Side-chain replacements in a nanobody against a HicA family toxin

The target was an addiction module toxin of the HicA family from Mycobacteriales, possibly a single domain of the protein. Its site combined loops, strand residues and the beginning of a helix, with both acidic and basic side chains alongside nonpolar surface.

Target sequence: MGDSWPSLRASDLERIIRRHCGQPIRQSGSHRIYKGKHKKFTFAYHNGDEVGGNMVRRVLVNDVGLTPQDARGEVS

Starting nanobody sequence: EVQLVESGGGVVQPGGSLRLSCVASRIIVSLYYMAWYRQTPGNQRDWLATILPDGFTDYADSVKGRFTVSRDNAKNTVYLQMNSLRPEDTALYYCRDMLHDYWGQGTLVTVSS

Co-folded model of the target and the binder:
């Protein structure tokens, strides 16, 4: 229970991404490229898409570069 | 033009298994987010699973542990292995290229005793 991550609408997850990363550095069609803390990453979801908890965690921790604690705080 | 062709659907008893295939043309499936959805009449399509270019997979809670998405890059094919099937899994199953928003025609899975 304590290790599960919620799924989110892509638009909600992207709102969190923009709060930490700002505007995308490049946009090509529905692909948006952001600069995370350590690397660039692609966000390839449409606004109405559902993003599962595994991917929510991966995006916030691995791509954006938040600590697991801070990432958990964004989705709680 | 991009084409996605699903196959592997059929009639199976509860508890059974099926493997669905999605063969793509004019895109390379390993370069894109590829996803599986299903739809029952009168309802919107439900997301089930996604596989990313690096092989990372993500699942809806309703199918986690029973369904596995995978890919064979040499055959340009995405798979959905469905185990422990239930009557509520009866639906038309679709493959989707998430970047270009292309969908296949669907393959019908019927789970009934």
């Amino acid at each position: 229970m304590g290790d599960s991550w919620p799924s989110l609408r892509a638009s909600d997850l992207e709102r969190i991404i923009r709060r930490h990363c700002g505007q995308p550095i490049r946009q090509s069609g529905s692909h948006r490229i952001y600069k995370g803390k350590h690397k660039k990453f692609t966000f390839a979801y449409h606004n109405g898409d559902e993003v599962g908890g595994n991917m929510v965690r991966r995006v916030l921790v691995n791509d954006v570069g938040l600590t697991p604690q801070d990432a958990r705080g964004e989705v709680s | 033009e991009v084409q996605l062709v699903e196959s592997g659907g059929g009639v199976v008893q509860p508890g059974g298994s099926l493997r669905l295939s999605c063969v793509a043309s004019r895109i390379i499936v390993s370069l894109y987010y590829m996803a599986w959805y299903r739809q029952t009449p009168g309802n919107q399509r439900d997301w089930l699973a996604t596989i990313l270019p690096d092989g990372f997979t993500d699942y809806a809670d309703s199918v986690k542990g029973r369904f596995t998405v995978s890919r064979d890059n040499a055959k340009n094919t995405v798979y959905l292995q469905m185990n422990s099937l239930r009557p509520e899994d009866t639906a038309l199953y679709y493959c989707r290229d998430m970047l270009h928003d292309y969908w296949g025609q669907g393959t019908l899975v019927t789970v009934s005793s």

Residues are numbered sequentially along each chain, not by an antibody scheme. All structures and outcomes were computed rather than measured, so every statement about binding is a prediction. Each variant was made from, and compared with, the working design, meaning the best one so far.

1. Lysine in place of Leu52, in the binder's CDR2, was predicted to be very harmful. The leucine had rested against target Met55, and with lysine the nanobody could not be placed reliably. A charge was probably unwelcome beside that nonpolar side chain and near the target's positive Arg58.

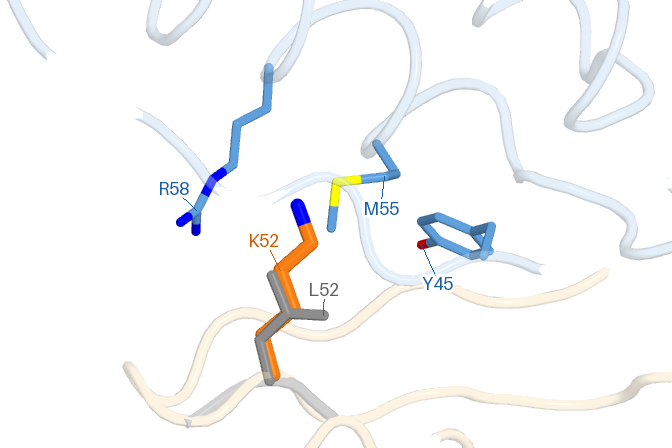
Lysine (orange) in place of binder Leu52 (gray), overlaid on the earlier pose, with target Tyr45, Met55 and Arg58 in blue. In every panel, a dashed line is a polar contact in that particular model; a bond that most other predictions lack is treated as absent in the text.

2. Glutamine in place of Phe56, also in CDR2, was expected to reduce affinity greatly. The ring had covered target Asn54, Met55 and Arg58 on the helix, whereas the variant gave no dependable model of the complex. A polar amide was presumably a poor substitute for that hydrophobic cover.

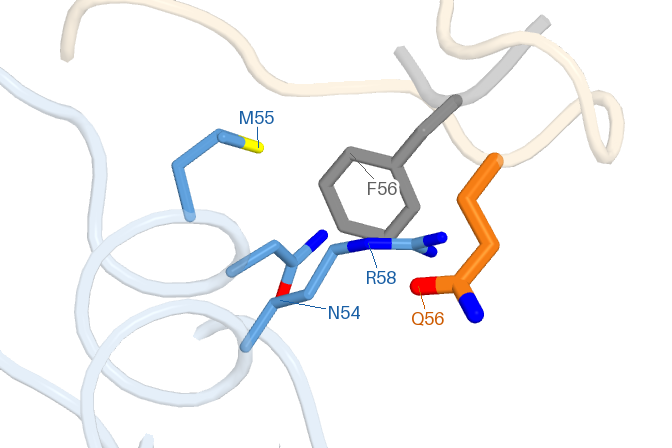
Glutamine in place of binder Phe56, with target Asn54, Met55 and Arg58.

3. Valine in place of the binder's Leu52 was predicted to be helpful, and this variant became the working design. Where leucine had packed against target Met55, the shorter valine only grazed Met55 and Arg58. The contacts do not explain the gain, although a compact, still nonpolar residue may have left its neighbors more room.

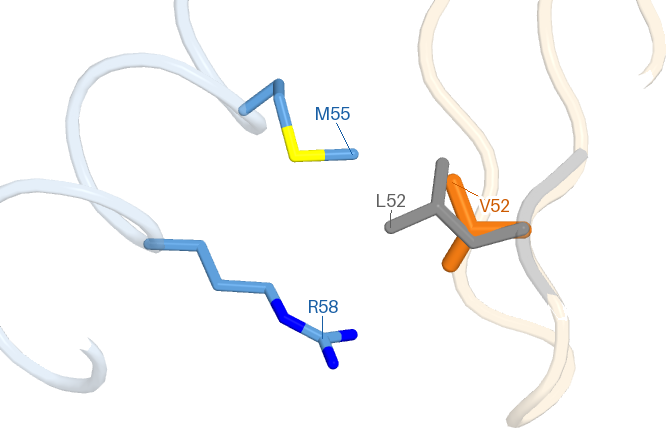
Valine in place of binder Leu52, with target Met55 and Arg58.

4. With asparagine in place of Asp54 in CDR2, expected affinity fell sharply. The aspartate had formed a salt bridge with target Arg58, which the asparagine scarcely reached. Because the two side chains are nearly the same size, the result pointed to the negative charge as the important feature.

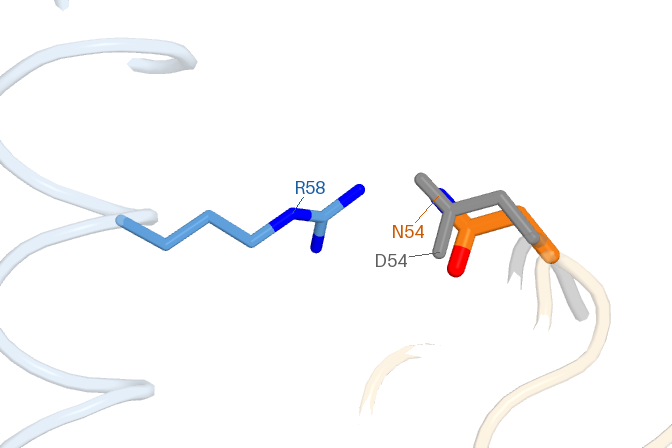
Asparagine in place of binder Asp54, with target Arg58.

5. Tyrosine in place of Arg96, in CDR3, was predicted to be severely harmful. The arginine had made a salt bridge to target Asp49, and no trustworthy pose emerged without it. Tyrosine can donate a hydrogen bond, but its neutral ring probably could not stand in for the charge pair.

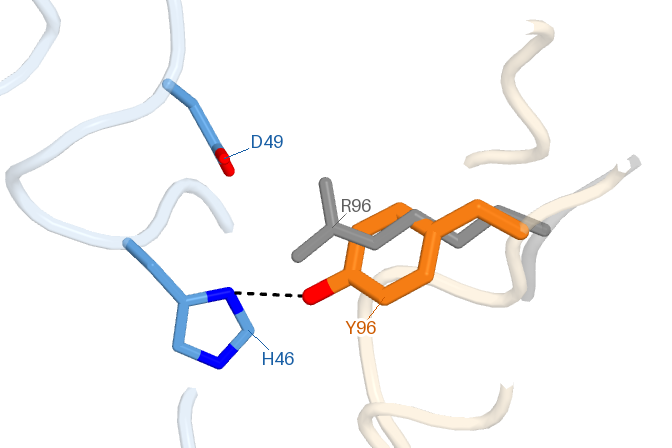
Tyrosine in place of binder Arg96, with target His46 and Asp49.

6. Glutamate in place of Asp58, in CDR2, was expected to reduce affinity markedly. The aspartate had hydrogen-bonded to the backbone of target Gly52 while lying against Gly52 and Met55. Glutamate kept the charge yet left the binding geometry uncertain, suggesting that the start of the helix had little tolerance for an extra methylene group.

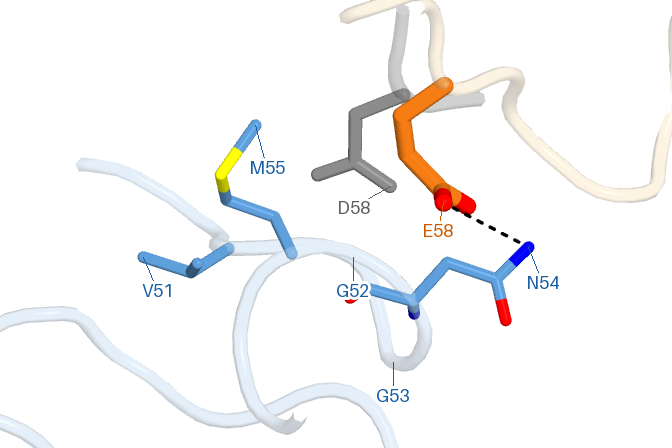
Glutamate in place of binder Asp58, with target Val51 through Met55.

7. Tyrosine in place of the binder's Phe56 was predicted to be harmless but no real improvement, and it was not kept. The ring still covered target Asn54, Met55 and Arg58. Nearby, the backbone of binder Thr57 gained a hydrogen bond to target Asn54, and binder Asp58 packed against that residue and bonded to its backbone. These added contacts brought no evident advantage.

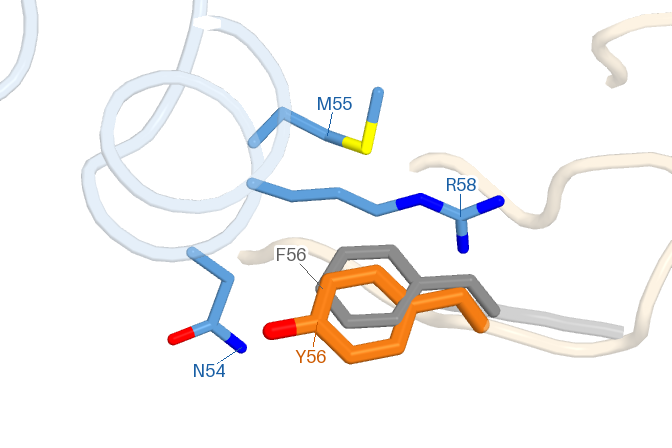
Tyrosine in place of binder Phe56, with target Asn54, Met55 and Arg58.

8. Leucine in place of Tyr33, in CDR1, brought a large drop in expected affinity. The tyrosine had lain against target Ala44 and Tyr45, and the variant had no well-defined position on the toxin. Hydrophobic character alone appeared insufficient at this loop, which may have required a broad, flat ring.

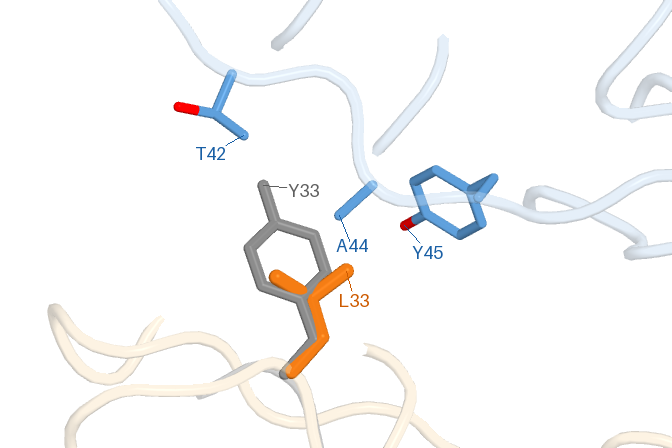
Leucine in place of binder Tyr33, with target Thr42, Ala44 and Tyr45.

9. Lysine in place of the binder's Asp58 was predicted to be highly harmful. No reliable complex was modeled once the aspartate's hydrogen bond to target Gly52 was removed. The beginning of a helix exposes backbone NH groups, which favor acceptors, so a long, positive donor was probably mismatched.

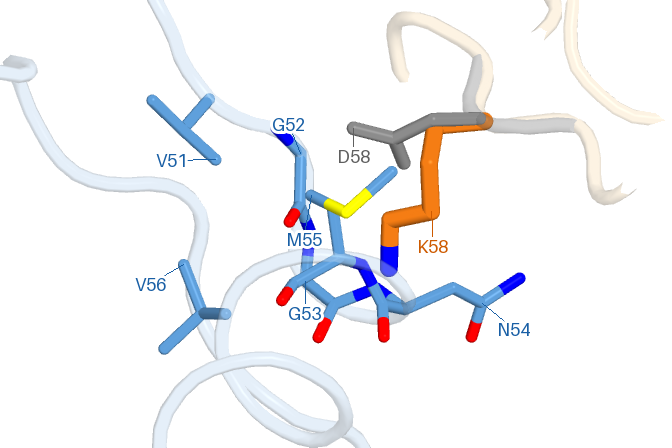
Lysine in place of binder Asp58, overlaid on the earlier pose, with target Val51 through Val56.

10. Alanine in place of the binder's Asp58 was expected to reduce affinity steeply. A methyl group cannot hydrogen-bond to the backbone of target Gly52, and the pose was again uncertain. Since alanine was unlikely to cause crowding, the replacements at this position together implied a need for both an acceptor and a short reach.

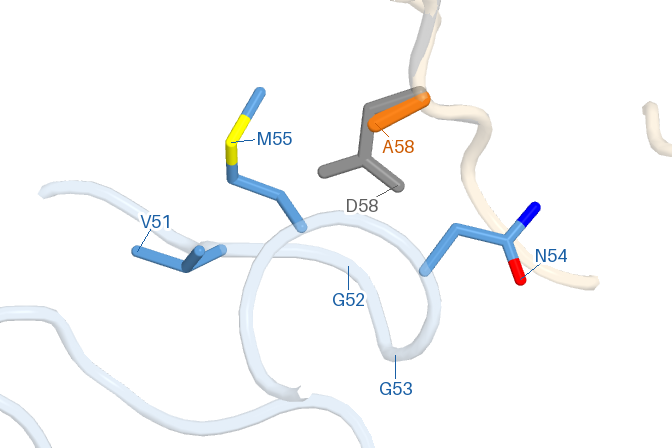
Alanine in place of binder Asp58, overlaid on the earlier pose, with target Val51 through Met55.

11. Valine in place of the binder's Tyr33 was predicted to do substantial harm. The ring that had met target Ala44 and Tyr45 was gone, and the model offered no convincing arrangement. Like leucine, valine probably lacked the reach and flat face to cover this loop.

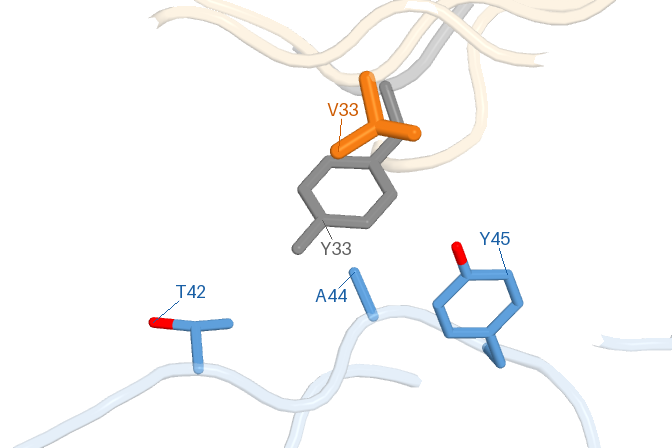
Valine in place of binder Tyr33, with target Thr42, Ala44 and Tyr45.

12. Tyrosine in place of Asp101, in CDR3, was expected to reduce affinity. The aspartate had only brushed target His46, whereas the tyrosine packed against it and hydrogen-bonded to target His46 and Asp49. These richer contacts do not account for the loss.

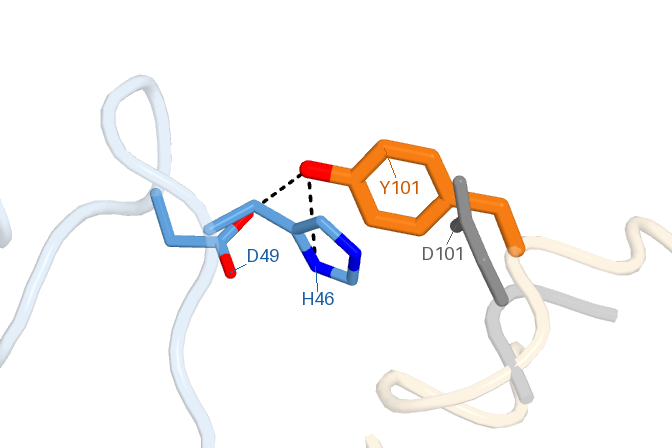
Tyrosine in place of binder Asp101, with target His46 and Asp49.

13. Glutamine in place of the binder's Phe56, this time alongside Val52, was predicted to be harmful. The glutamine hydrogen-bonded to target Asn54, and binder Thr57 and Asp58 also gained hydrogen bonds to that residue. The ring's packing against target Asn54, Met55 and Arg58 was lost, however, and the polar contacts apparently did not compensate.

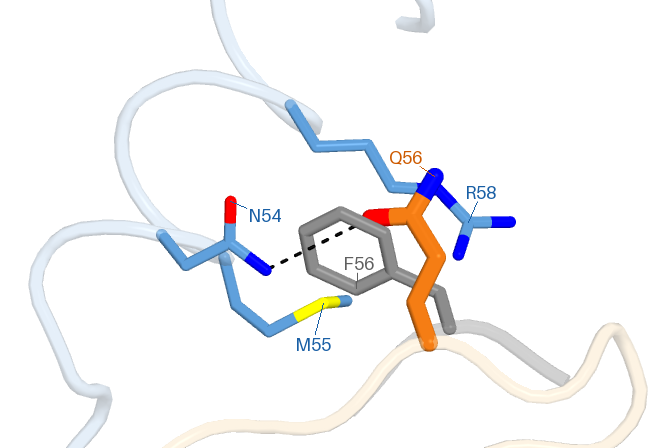
Glutamine in place of binder Phe56, with target Asn54, Met55 and Arg58.

14. Leucine in place of the binder's Phe56 was expected to enhance affinity, and it joined Val52 in the working design. Leucine gave up the packing against target Asn54 but kept that against Met55 and Arg58. The backbone of binder Thr57 now hydrogen-bonded to target Asn54, binder Asp58 bonded to that residue's backbone, and binder Tyr33 reached target Met55. The same hydrogen bonds had appeared with tyrosine and glutamine, so the benefit more likely came from the fit of a smaller hydrophobic side chain.

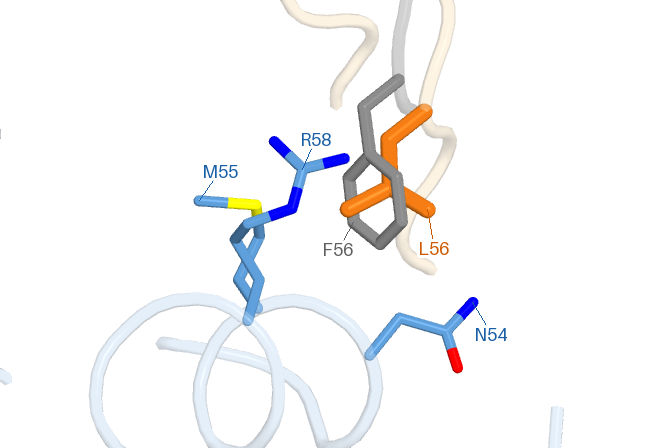
Leucine in place of binder Phe56, with target Asn54, Met55 and Arg58.

15. Tryptophan in place of Tyr59, in CDR2, was predicted to be helpful and was carried forward with Val52 and Leu56. The tyrosine had made only glancing contact with target Gly52, while the larger indole settled against target Asn54. Binder Asp58 also gained a hydrogen bond to the backbone of target Met55, suggesting a closer fit at the start of the helix.

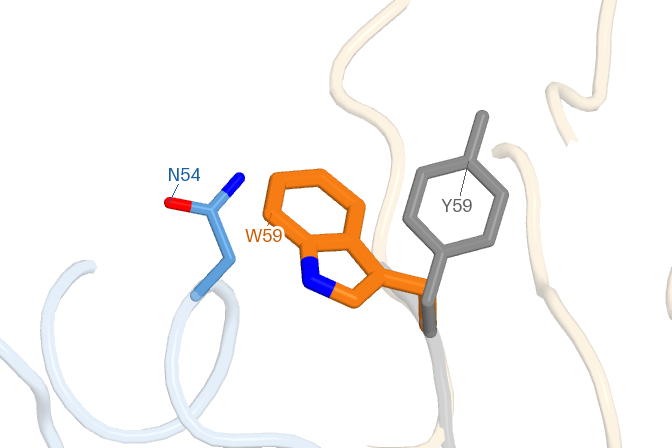
Tryptophan in place of binder Tyr59, with target Asn54.

16. With arginine in place of the binder's Leu56, affinity was expected to be far lower. The leucine had leaned on target Met55 and Arg58, and the variant could not be positioned with confidence. As with lysine at binder position 52, a positive charge probably suited neither the methionine nor the target's own arginine.

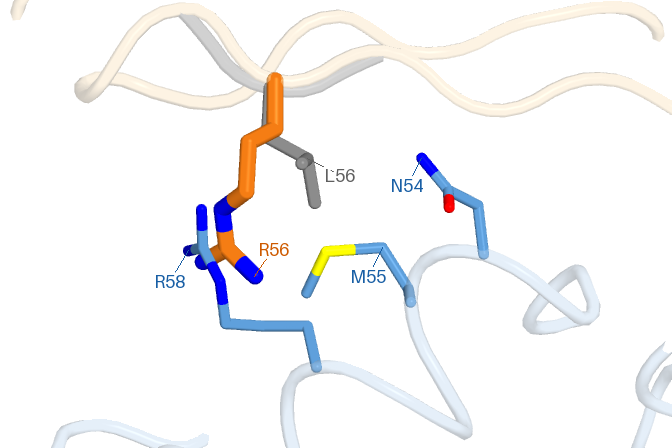
Arginine in place of binder Leu56, overlaid on the earlier pose, with target Asn54, Met55 and Arg58.

17. Lysine in place of the binder's Arg96 was predicted to be strongly harmful. Although still positive, lysine lost the salt bridge to target Asp49 and merely skimmed target His46. Binder Leu56 gained contact with target Asn54, but binder Trp59 lost its packing there, Met98 its packing against target Asp49, and Asp58 its bond to target Met55. Arginine's length and flat guanidinium group seemed to help hold the wider interface in register.

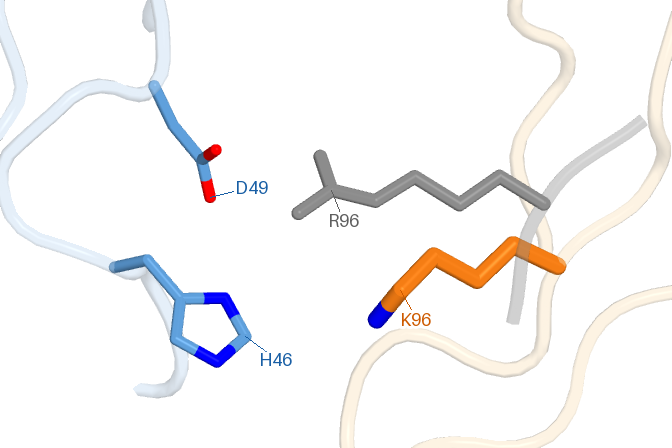
Lysine in place of binder Arg96, with target His46 and Asp49.

18. Methionine in place of Leu99, in CDR3, left expected affinity about unchanged and was not adopted. It preserved leucine's packing against target His31, reached target Ala44 and added a backbone hydrogen bond to target Ser30. The position appeared to accept either nonpolar side chain.

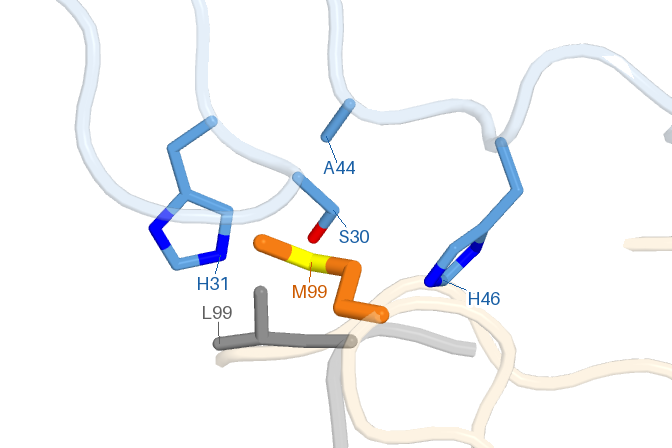
Methionine in place of binder Leu99, with target Ser30, His31, Ala44 and His46.

The best design overall was variant 15, with valine in place of Leu52, leucine in place of Phe56 and tryptophan in place of Tyr59, all in CDR2. Its interface was modeled with confidence, and it was predicted to bind far better than the starting nanobody.

Final sequence: EVQLVESGGGVVQPGGSLRLSCVASRIIVSLYYMAWYRQTPGNQRDWLATIVPDGLTDWADSVKGRFTVSRDNAKNTVYLQMNSLRPEDTALYYCRDMLHDYWGQGTLVTVSS

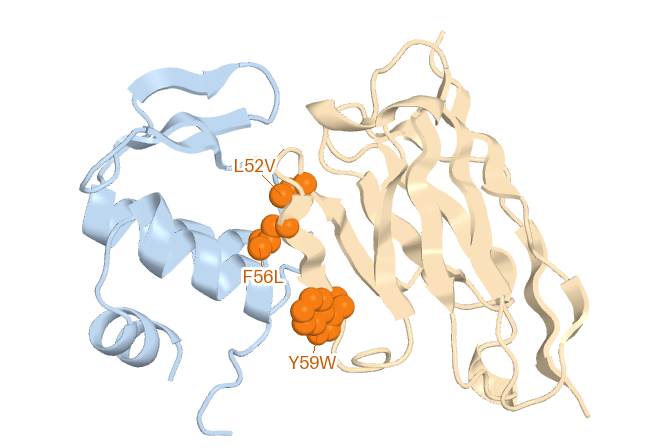
The final complex, with the target pale blue, the binder pale orange and the replaced side chains Val52, Leu56 and Trp59 as orange spheres.

The predictions favored a binder with precise polar anchors: Asp54 paired with target Arg58, Arg96 paired with target Asp49, and Asp58 hydrogen-bonded to the backbone of target Gly52, Asn54 and Met55. They also favored the aromatic Tyr33 against target Ala44 and Tyr45. Near the helix they preferred modest aliphatic side chains at binder positions 52 and 56, and a broad ring at 59. Binder position 99 accepted leucine or methionine against target His31. Binder Trp47, against target Glu50 and Gly52, and Met98, against target Tyr45, His46 and Asp49, also lined the interface but were never varied.

The predictions argued against positive charge at binder positions 52, 56 or 58, a polar amide at 56, aliphatic residues at 33 and tyrosine at 101. They also disfavored every replacement tried at the polar anchors, even those that kept the charge. Matching the shape and chemistry of each patch was a better guide to predicted affinity than simply adding contacts.